User: The target is a polymerase nucleotidyl transferase domain-containing protein from Hyphomicrobiales.

Target sequence: MVVTLAERKSRAIARLKAGFESATRSLAAYAATRGGRFVIFGSFARGDIHFDSDCDVMVDFPTNLARDARDAAETILREHGLKPDVHLAAEVSESLMLRVRRDGVVLP

Starting binder: NELEELKVLSQLKSPELRENYLEAVKTFRKAKKIIKENGGIENISRSDLDQVIFYLEFALEIFEDLGAKEEAKETEKLLAEAKKKQAQ

Predicted complex (target, then binder):
Amino acid sequence: MVVTLAERKSRAIARLKAGFESATRSLAAYAATRGGRFVIFGSFARGDIHFDSDCDVMVDFPTNLARDARDAAETILREHGLKPDVHLAAEVSESLMLRVRRDGVVLP
Amino acid sequence: NELEELKVLSQLKSPELRENYLEAVKTFRKAKKIIKENGGIENISRSDLDQVIFYLEFALEIFEDLGAKEEAKETEKLLAEAKKKQAQ
């Protein structure tokens, strides 16, 4: 059976979408016990996913927990087949924070 | 290399199969370029390593589907090296 490049990229996007749905459940579960939150932004938050898209996440956790939460988010995203692009809220620039506020989806 | 690529292309009977093969070769070369620009896998950044693994997995799927055994073997070897680094 001959598979087109367009179909291959479409299948990759479908796998990314499925991985994203699973990853957000795991991220939400992580945050629920630790007093912080993850905010999805960028192409995954907009639903404008390309086959090579990164998954943009802002980590908004108490200072003493933030590095562990970043590490956990990167691990969770990779486990679900996603390329992590994870930012600590305390380290984001003003311009990036504006984009998060426009497009961001807060996970519980 | 170029001689092996020409041999494989001559065995692929349809333009769609040839297009898939050429895209896999291009994608594999992108991964190797990233590795080279980082001075090898030893010192590769985490974000570039993620990109390399993605490209190699995409290329490997195509090489396997096409029966491009030498290319698949080479891709698997490099992918294993990249995944070993990722686990560190």
């Amino acid at each position: 059976m001959v598979v087109t490049l367009a179909e291959r990229k479409s299948r990759a996007i479908a796998r990314l979408k499925a991985g994203f749905e699973s990853a957000t459940r795991s991220l939400a579960a992580y945050a629920a016990t630790r007093g912080g939150r993850f905010v999805i932004f960028g192409s995954f938050a907009r639903g404008d996913i390309h086959f090579d898209s990164d998954c943009d996440v802002m980590v908004d956790f108490p200072t003493n927990l933030a590095r562990d939460a970043r590490d956990a988010a990167e691990t969770i995203l990779r486990e679900h087949g996603l390329k992590p692009d994870v930012h600590l809220a305390a380290e984001v620039s003003e311009s990036l924070m504006l984009r998060v506020r426009r497009d961001g989806v807060v996970l519980p | 290399n170029e001689l092996e690529e020409l041999k494989v292309l001559s065995q692929l009977k349809s333009p769609e199969l040839r297009e898939n093969y050429l895209e896999a070769v291009k994608t594999f070369r992108k991964a190797k370029k990233i590795i080279k620009e980082n001075g090898g896998i030893e010192n590769i950044s985490r974000s570039d390593l993620d990109q390399v693994i993605f490209y190699l997995e995409f290329a490997l799927e195509i090489f396997e589907d096409l029966g491009a055994k030498e290319e698949a073997k080479e891709t698997e070897k490099l992918l294993a090296e990249a995944k070993k680094k990722q686990a560190q």

Model: All structures and effects discussed here are computed predictions, with no binding measurements behind them.

User: What does E23R do in the binder's second helix?

Model: It is expected to hurt badly. E23 rests against target L5, whereas the arginine variant cannot be placed reliably. A positive charge may be unwelcome so near target R8.

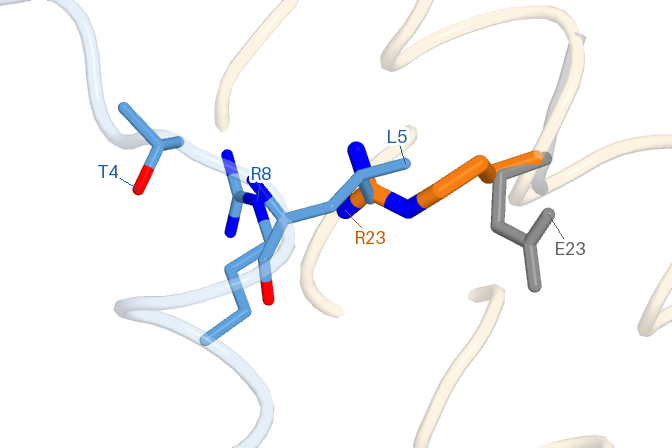
E23R overlaid on the parent's pose near target T4, L5 and R8, with the old side chain gray, the new one orange and target residues blue. Dashes in these pictures mark polar contacts in a single prediction; the text follows the consensus of the predictions, so the two can differ.

User: And I62K, in the third helix?

Model: Predicted affinity is much lower. I62 lies against target R8, and lysine leaves the binding pose uncertain. It plausibly replaces a nonpolar contact with charge repulsion.

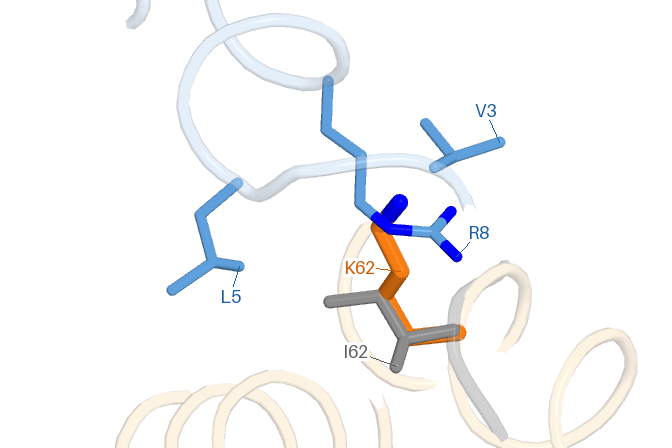
I62K overlaid on the parent's pose, with target V3, L5 and R8.

User: What about Q86E, in the fourth helix?

Model: Predicted affinity hardly moves. Q86 only grazes target R78, and glutamate makes no lasting contact despite its complementary charge. The starting design remains the parent sequence.

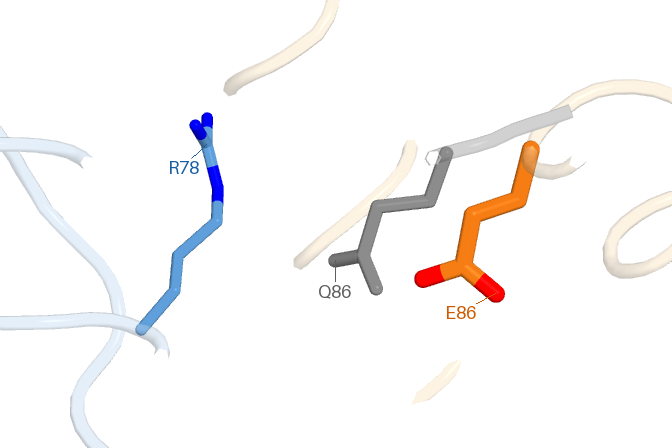
Q86E beside target R78.

User: How does E16F fare in the second helix?

Model: This change is expected to hurt a great deal. E16 touches target V2, but phenylalanine yields no dependable pose. The ring may be too bulky, though that contact alone does not explain the loss.

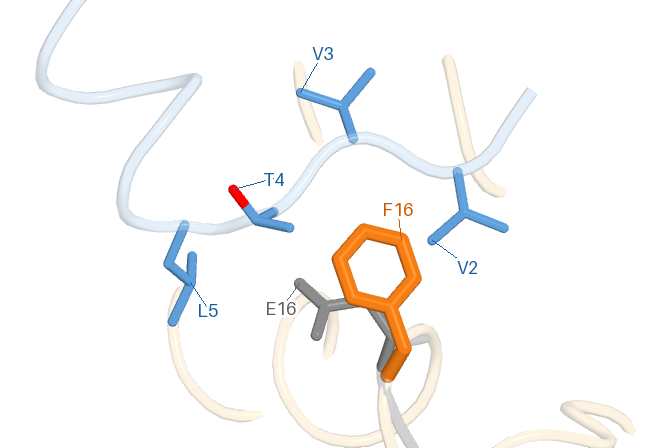
E16F overlaid on the parent's pose, with target V2, V3, T4 and L5.

User: Suppose the third helix takes R46K and D65S together.

Model: Predicted affinity is lower. In the parent sequence, R46 sits near the like charge of target R78, and D65 forms a salt bridge with target R8. The variant has no trustworthy pose, and neither change can be singled out.

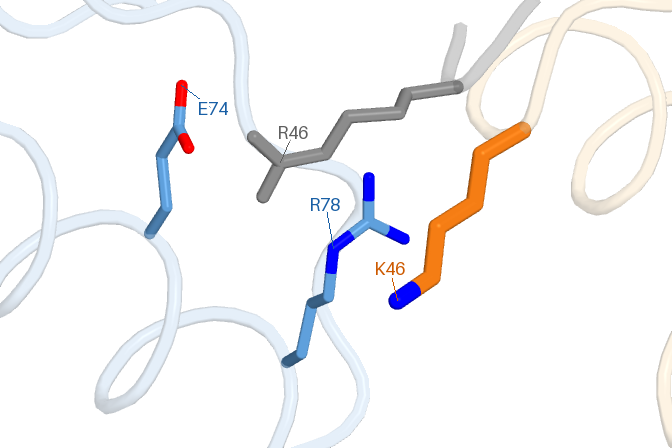
R46K near target E74 and R78.

User: What happens with N20L in the second helix?

Model: It is expected to help, and it enters the parent sequence. N20 hydrogen-bonds to target R8 and the backbone of target V3; leucine instead nestles against target L5 and R8. Nonpolar packing seems worth more here than those bonds. Binder Y55 also gains a hydrogen bond to target D52, while binder E19 and F54 lose some packing.

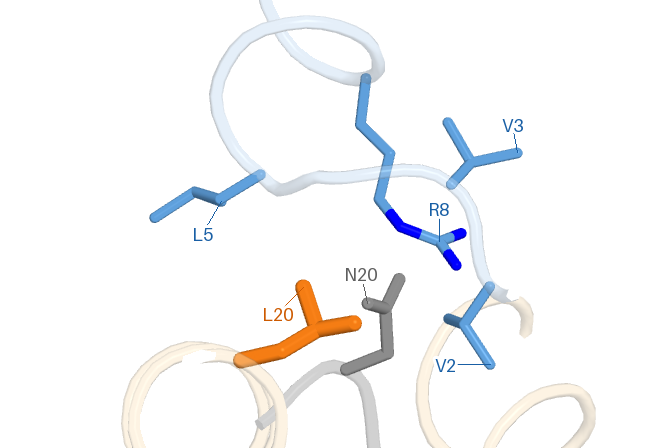
N20L among target V2, V3, L5 and R8.

User: Next is Y55N, in the third helix.

Model: Predicted affinity stays about level, so Y55 is kept. Asparagine gives up both the hydrogen bond and the packing with target D52, suggesting that these contribute little.

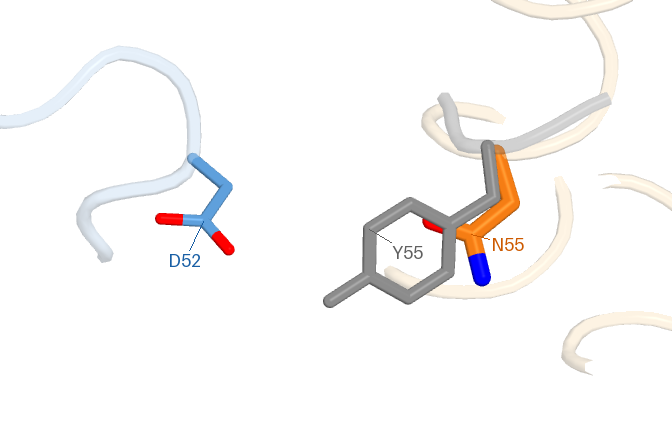
Y55N next to target D52.

User: What if L20I is paired with F58W?

Model: The pair is expected to make little difference and is not retained. Isoleucine keeps target L5 but exchanges R8 for T4. In the third helix, tryptophan keeps target R8 and F51 but exchanges L5 for K9. Similar side chains may be tolerated at both sites, or their effects may cancel.

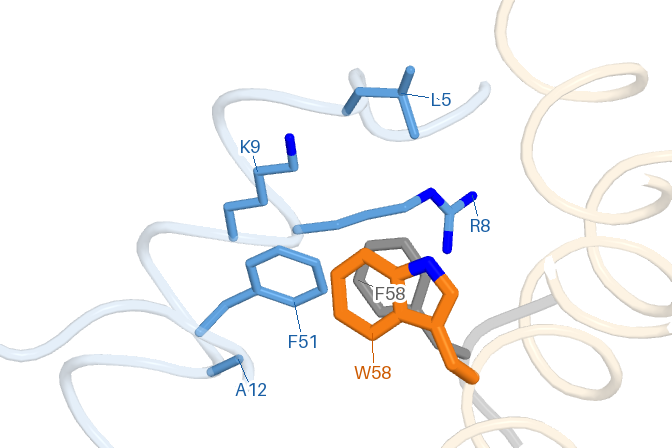
F58W with target L5, R8, K9, A12 and F51.

User: And F58L alone?

Model: Predicted affinity falls sharply. F58 spans target L5, R8 and F51, and with leucine the pose becomes unreliable. Since tryptophan is tolerated alongside L20I, this site probably needs a broad aromatic face, which can lie against both arginine and another ring.

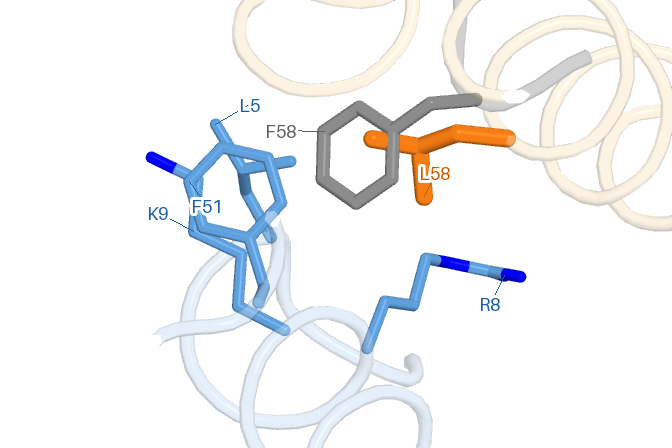
F58L with target L5, R8, K9 and F51.

User: What comes of F54Y, also in the third helix?

Model: Predicted affinity is much higher, and the parent sequence now includes Y54. F54 leans on target F51 and D52. Tyrosine stays against F51 and adds a hydrogen bond to its backbone, which likely anchors the ring on this loop. Elsewhere, binder K30 gains a salt bridge with target D52, while binder Q51 loses its hydrogen bond to target K83.

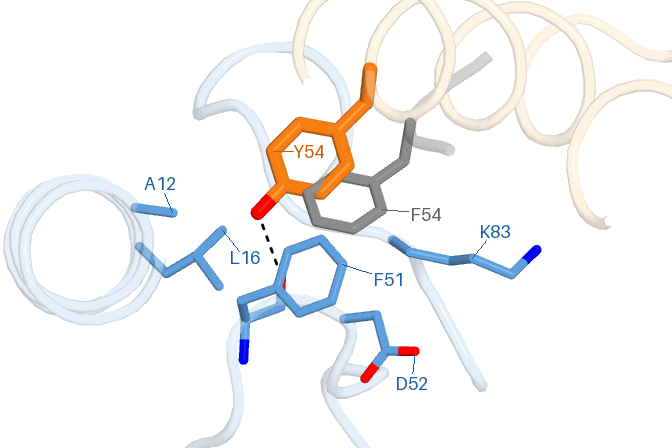
F54Y with target A12, L16, F51, D52 and K83.

User: The next step combines E23F and E61D.

Model: Together they are expected to help, and both are carried forward. E23 contacts target L5 and K9, forming a salt bridge with the latter. Phenylalanine gives up that bridge but touches both residues and reaches target F51. In the third helix, D61 preserves the salt bridge E61 makes with target R8. Binder Y54 gains packing, while binder K30 loses its bridge. The broader nonpolar contact at 23 is a plausible cause, but neither change is tested alone.

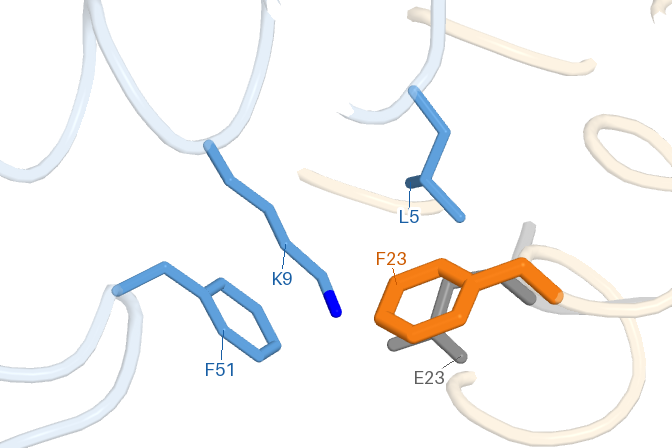
E23F with target L5, K9 and F51.

User: Does L17I matter, in the second helix?

Model: Predicted affinity is essentially unchanged, so L17 stays. Isoleucine lets go of leucine's contact with target V2, which therefore looks dispensable.

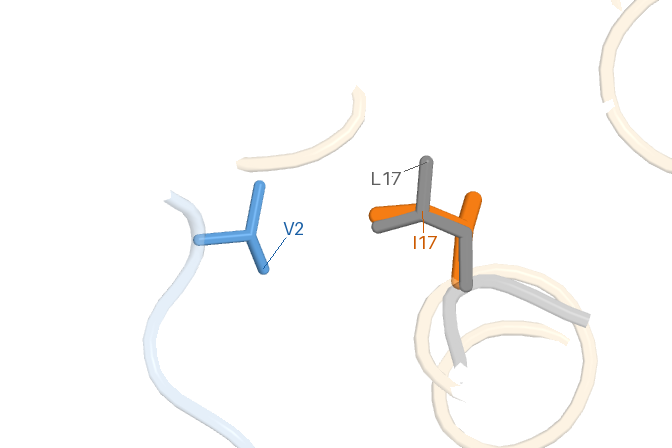
L17I near target V2.

User: How about L20N with D61P?

Model: That combination is expected to hurt. Asparagine only brushes target L5, where leucine sits against both L5 and R8. Proline touches target R8 but cannot form aspartate's salt bridge, and it may strain the helix. The result fits the earlier preference for leucine, though either change could be responsible.

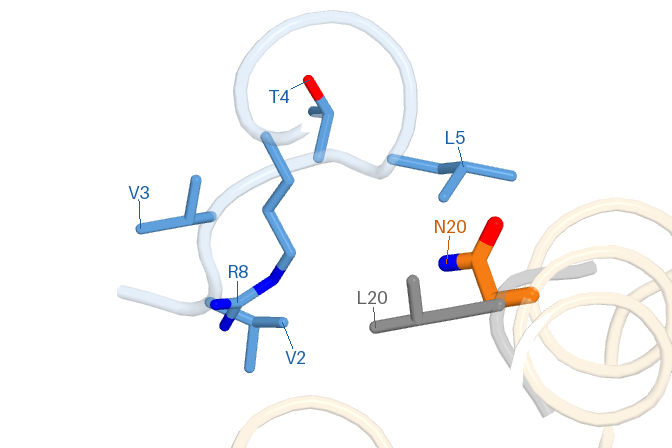
L20N with target V2, V3, T4, L5 and R8.

User: What do D50S and Y54F do together in the third helix?

Model: They leave predicted affinity far lower. Serine trades the salt bridge with target R78 for a contact with target K83. Phenylalanine still meets target F51, D52 and K83, but lacks the backbone hydrogen bond. Given the effect of F54Y alone, the missing hydroxyl probably matters; the share due to D50S is unknown.

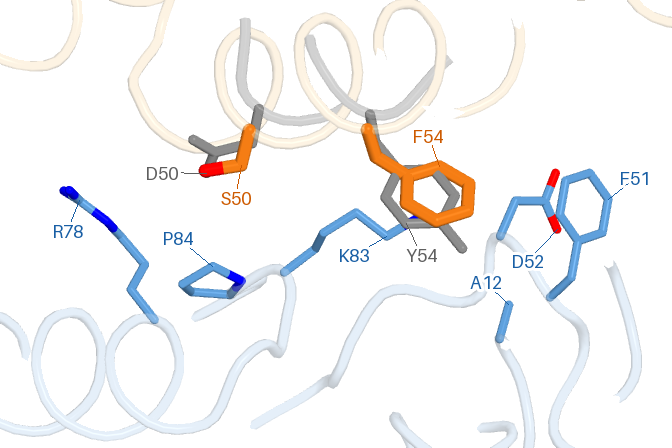
Y54F and D50S with target F51, D52, R78 and K83.

User: And D65G?

Model: It is expected to be roughly neutral, and D65 remains. Glycine forfeits the salt bridge with target R8, perhaps cheaply because binder D61 still supplies one. This casts some suspicion on R46K in the earlier pair, although that step involves serine and a different parent sequence.

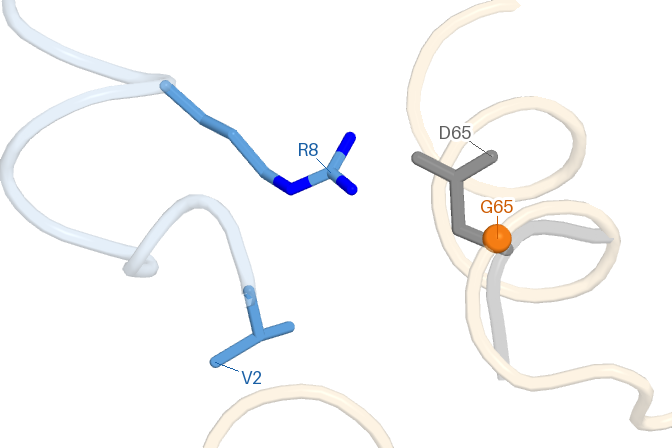
D65G near target V2 and R8.

User: What is the effect of Y54H?

Model: Predicted affinity drops steeply. Histidine keeps the hydrogen bond to the backbone of target F51 and still touches target D52 and K83, but its smaller ring no longer packs against F51. Phenylalanine offers the packing and histidine the bond, so tyrosine's advantage appears to lie in providing both.

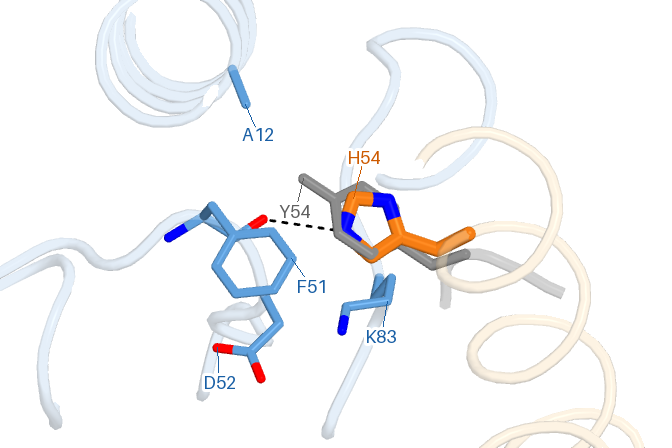
Y54H with target A12, F51, D52 and K83.

User: What about I62L?

Model: It is expected to hurt, so I62 stays. Leucine still touches target R8, but binder L20 and F58 both lose contact with that arginine. Isoleucine's shape may hold R8 where its neighbors can reach it.

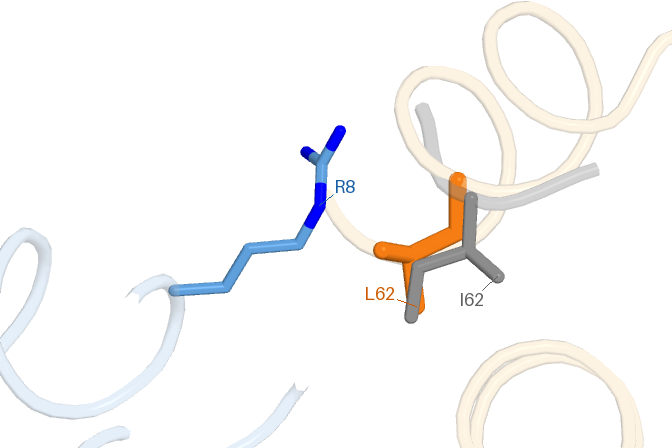
I62L beside target R8.

User: Which design is best overall?

Model: The one carrying N20L, E23F, F54Y and E61D. Its interface is modelled with confidence, and its predicted affinity is far higher than the starting binder's.

Final binder: NELEELKVLSQLKSPELRELYLFAVKTFRKAKKIIKENGGIENISRSDLDQVIYYLEFALDIFEDLGAKEEAKETEKLLAEAKKKQAQ

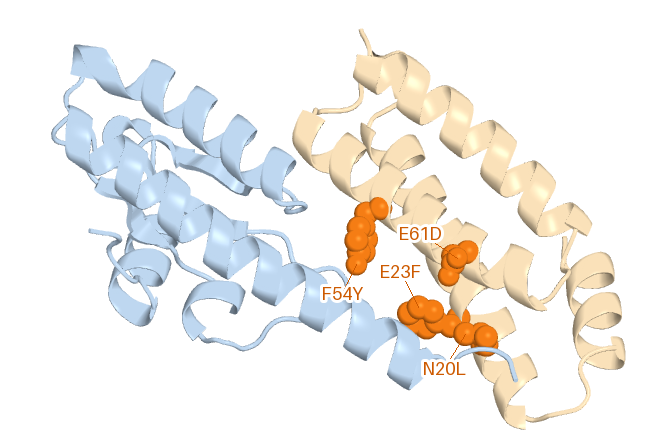
The final complex, with the target pale blue, the binder pale orange and side chains that differ from the start as orange spheres.

User: So what does this target want from a binder?

Model: The predictions favor nonpolar packing from the binder's second and third helices around target L5, R8, K9 and F51. That means an aliphatic residue such as leucine at binder position 20, a large aromatic at 58 and isoleucine at 62. Phenylalanine at 23 also appears suitable, though it is tested only with E61D. Position 54 calls for tyrosine, which both packs against target F51 and hydrogen-bonds to its backbone.

Acidic residues at binder positions 50 and 61 complement target R78 and R8, but their individual value is unresolved. Positions 17, 55, 65 and 86 tolerate the changes tried there alone. The predictions argue against arginine at 23, lysine or leucine at 62, phenylalanine at 16, leucine at 58, and anything at 54 that sacrifices either the packing or the hydrogen bond.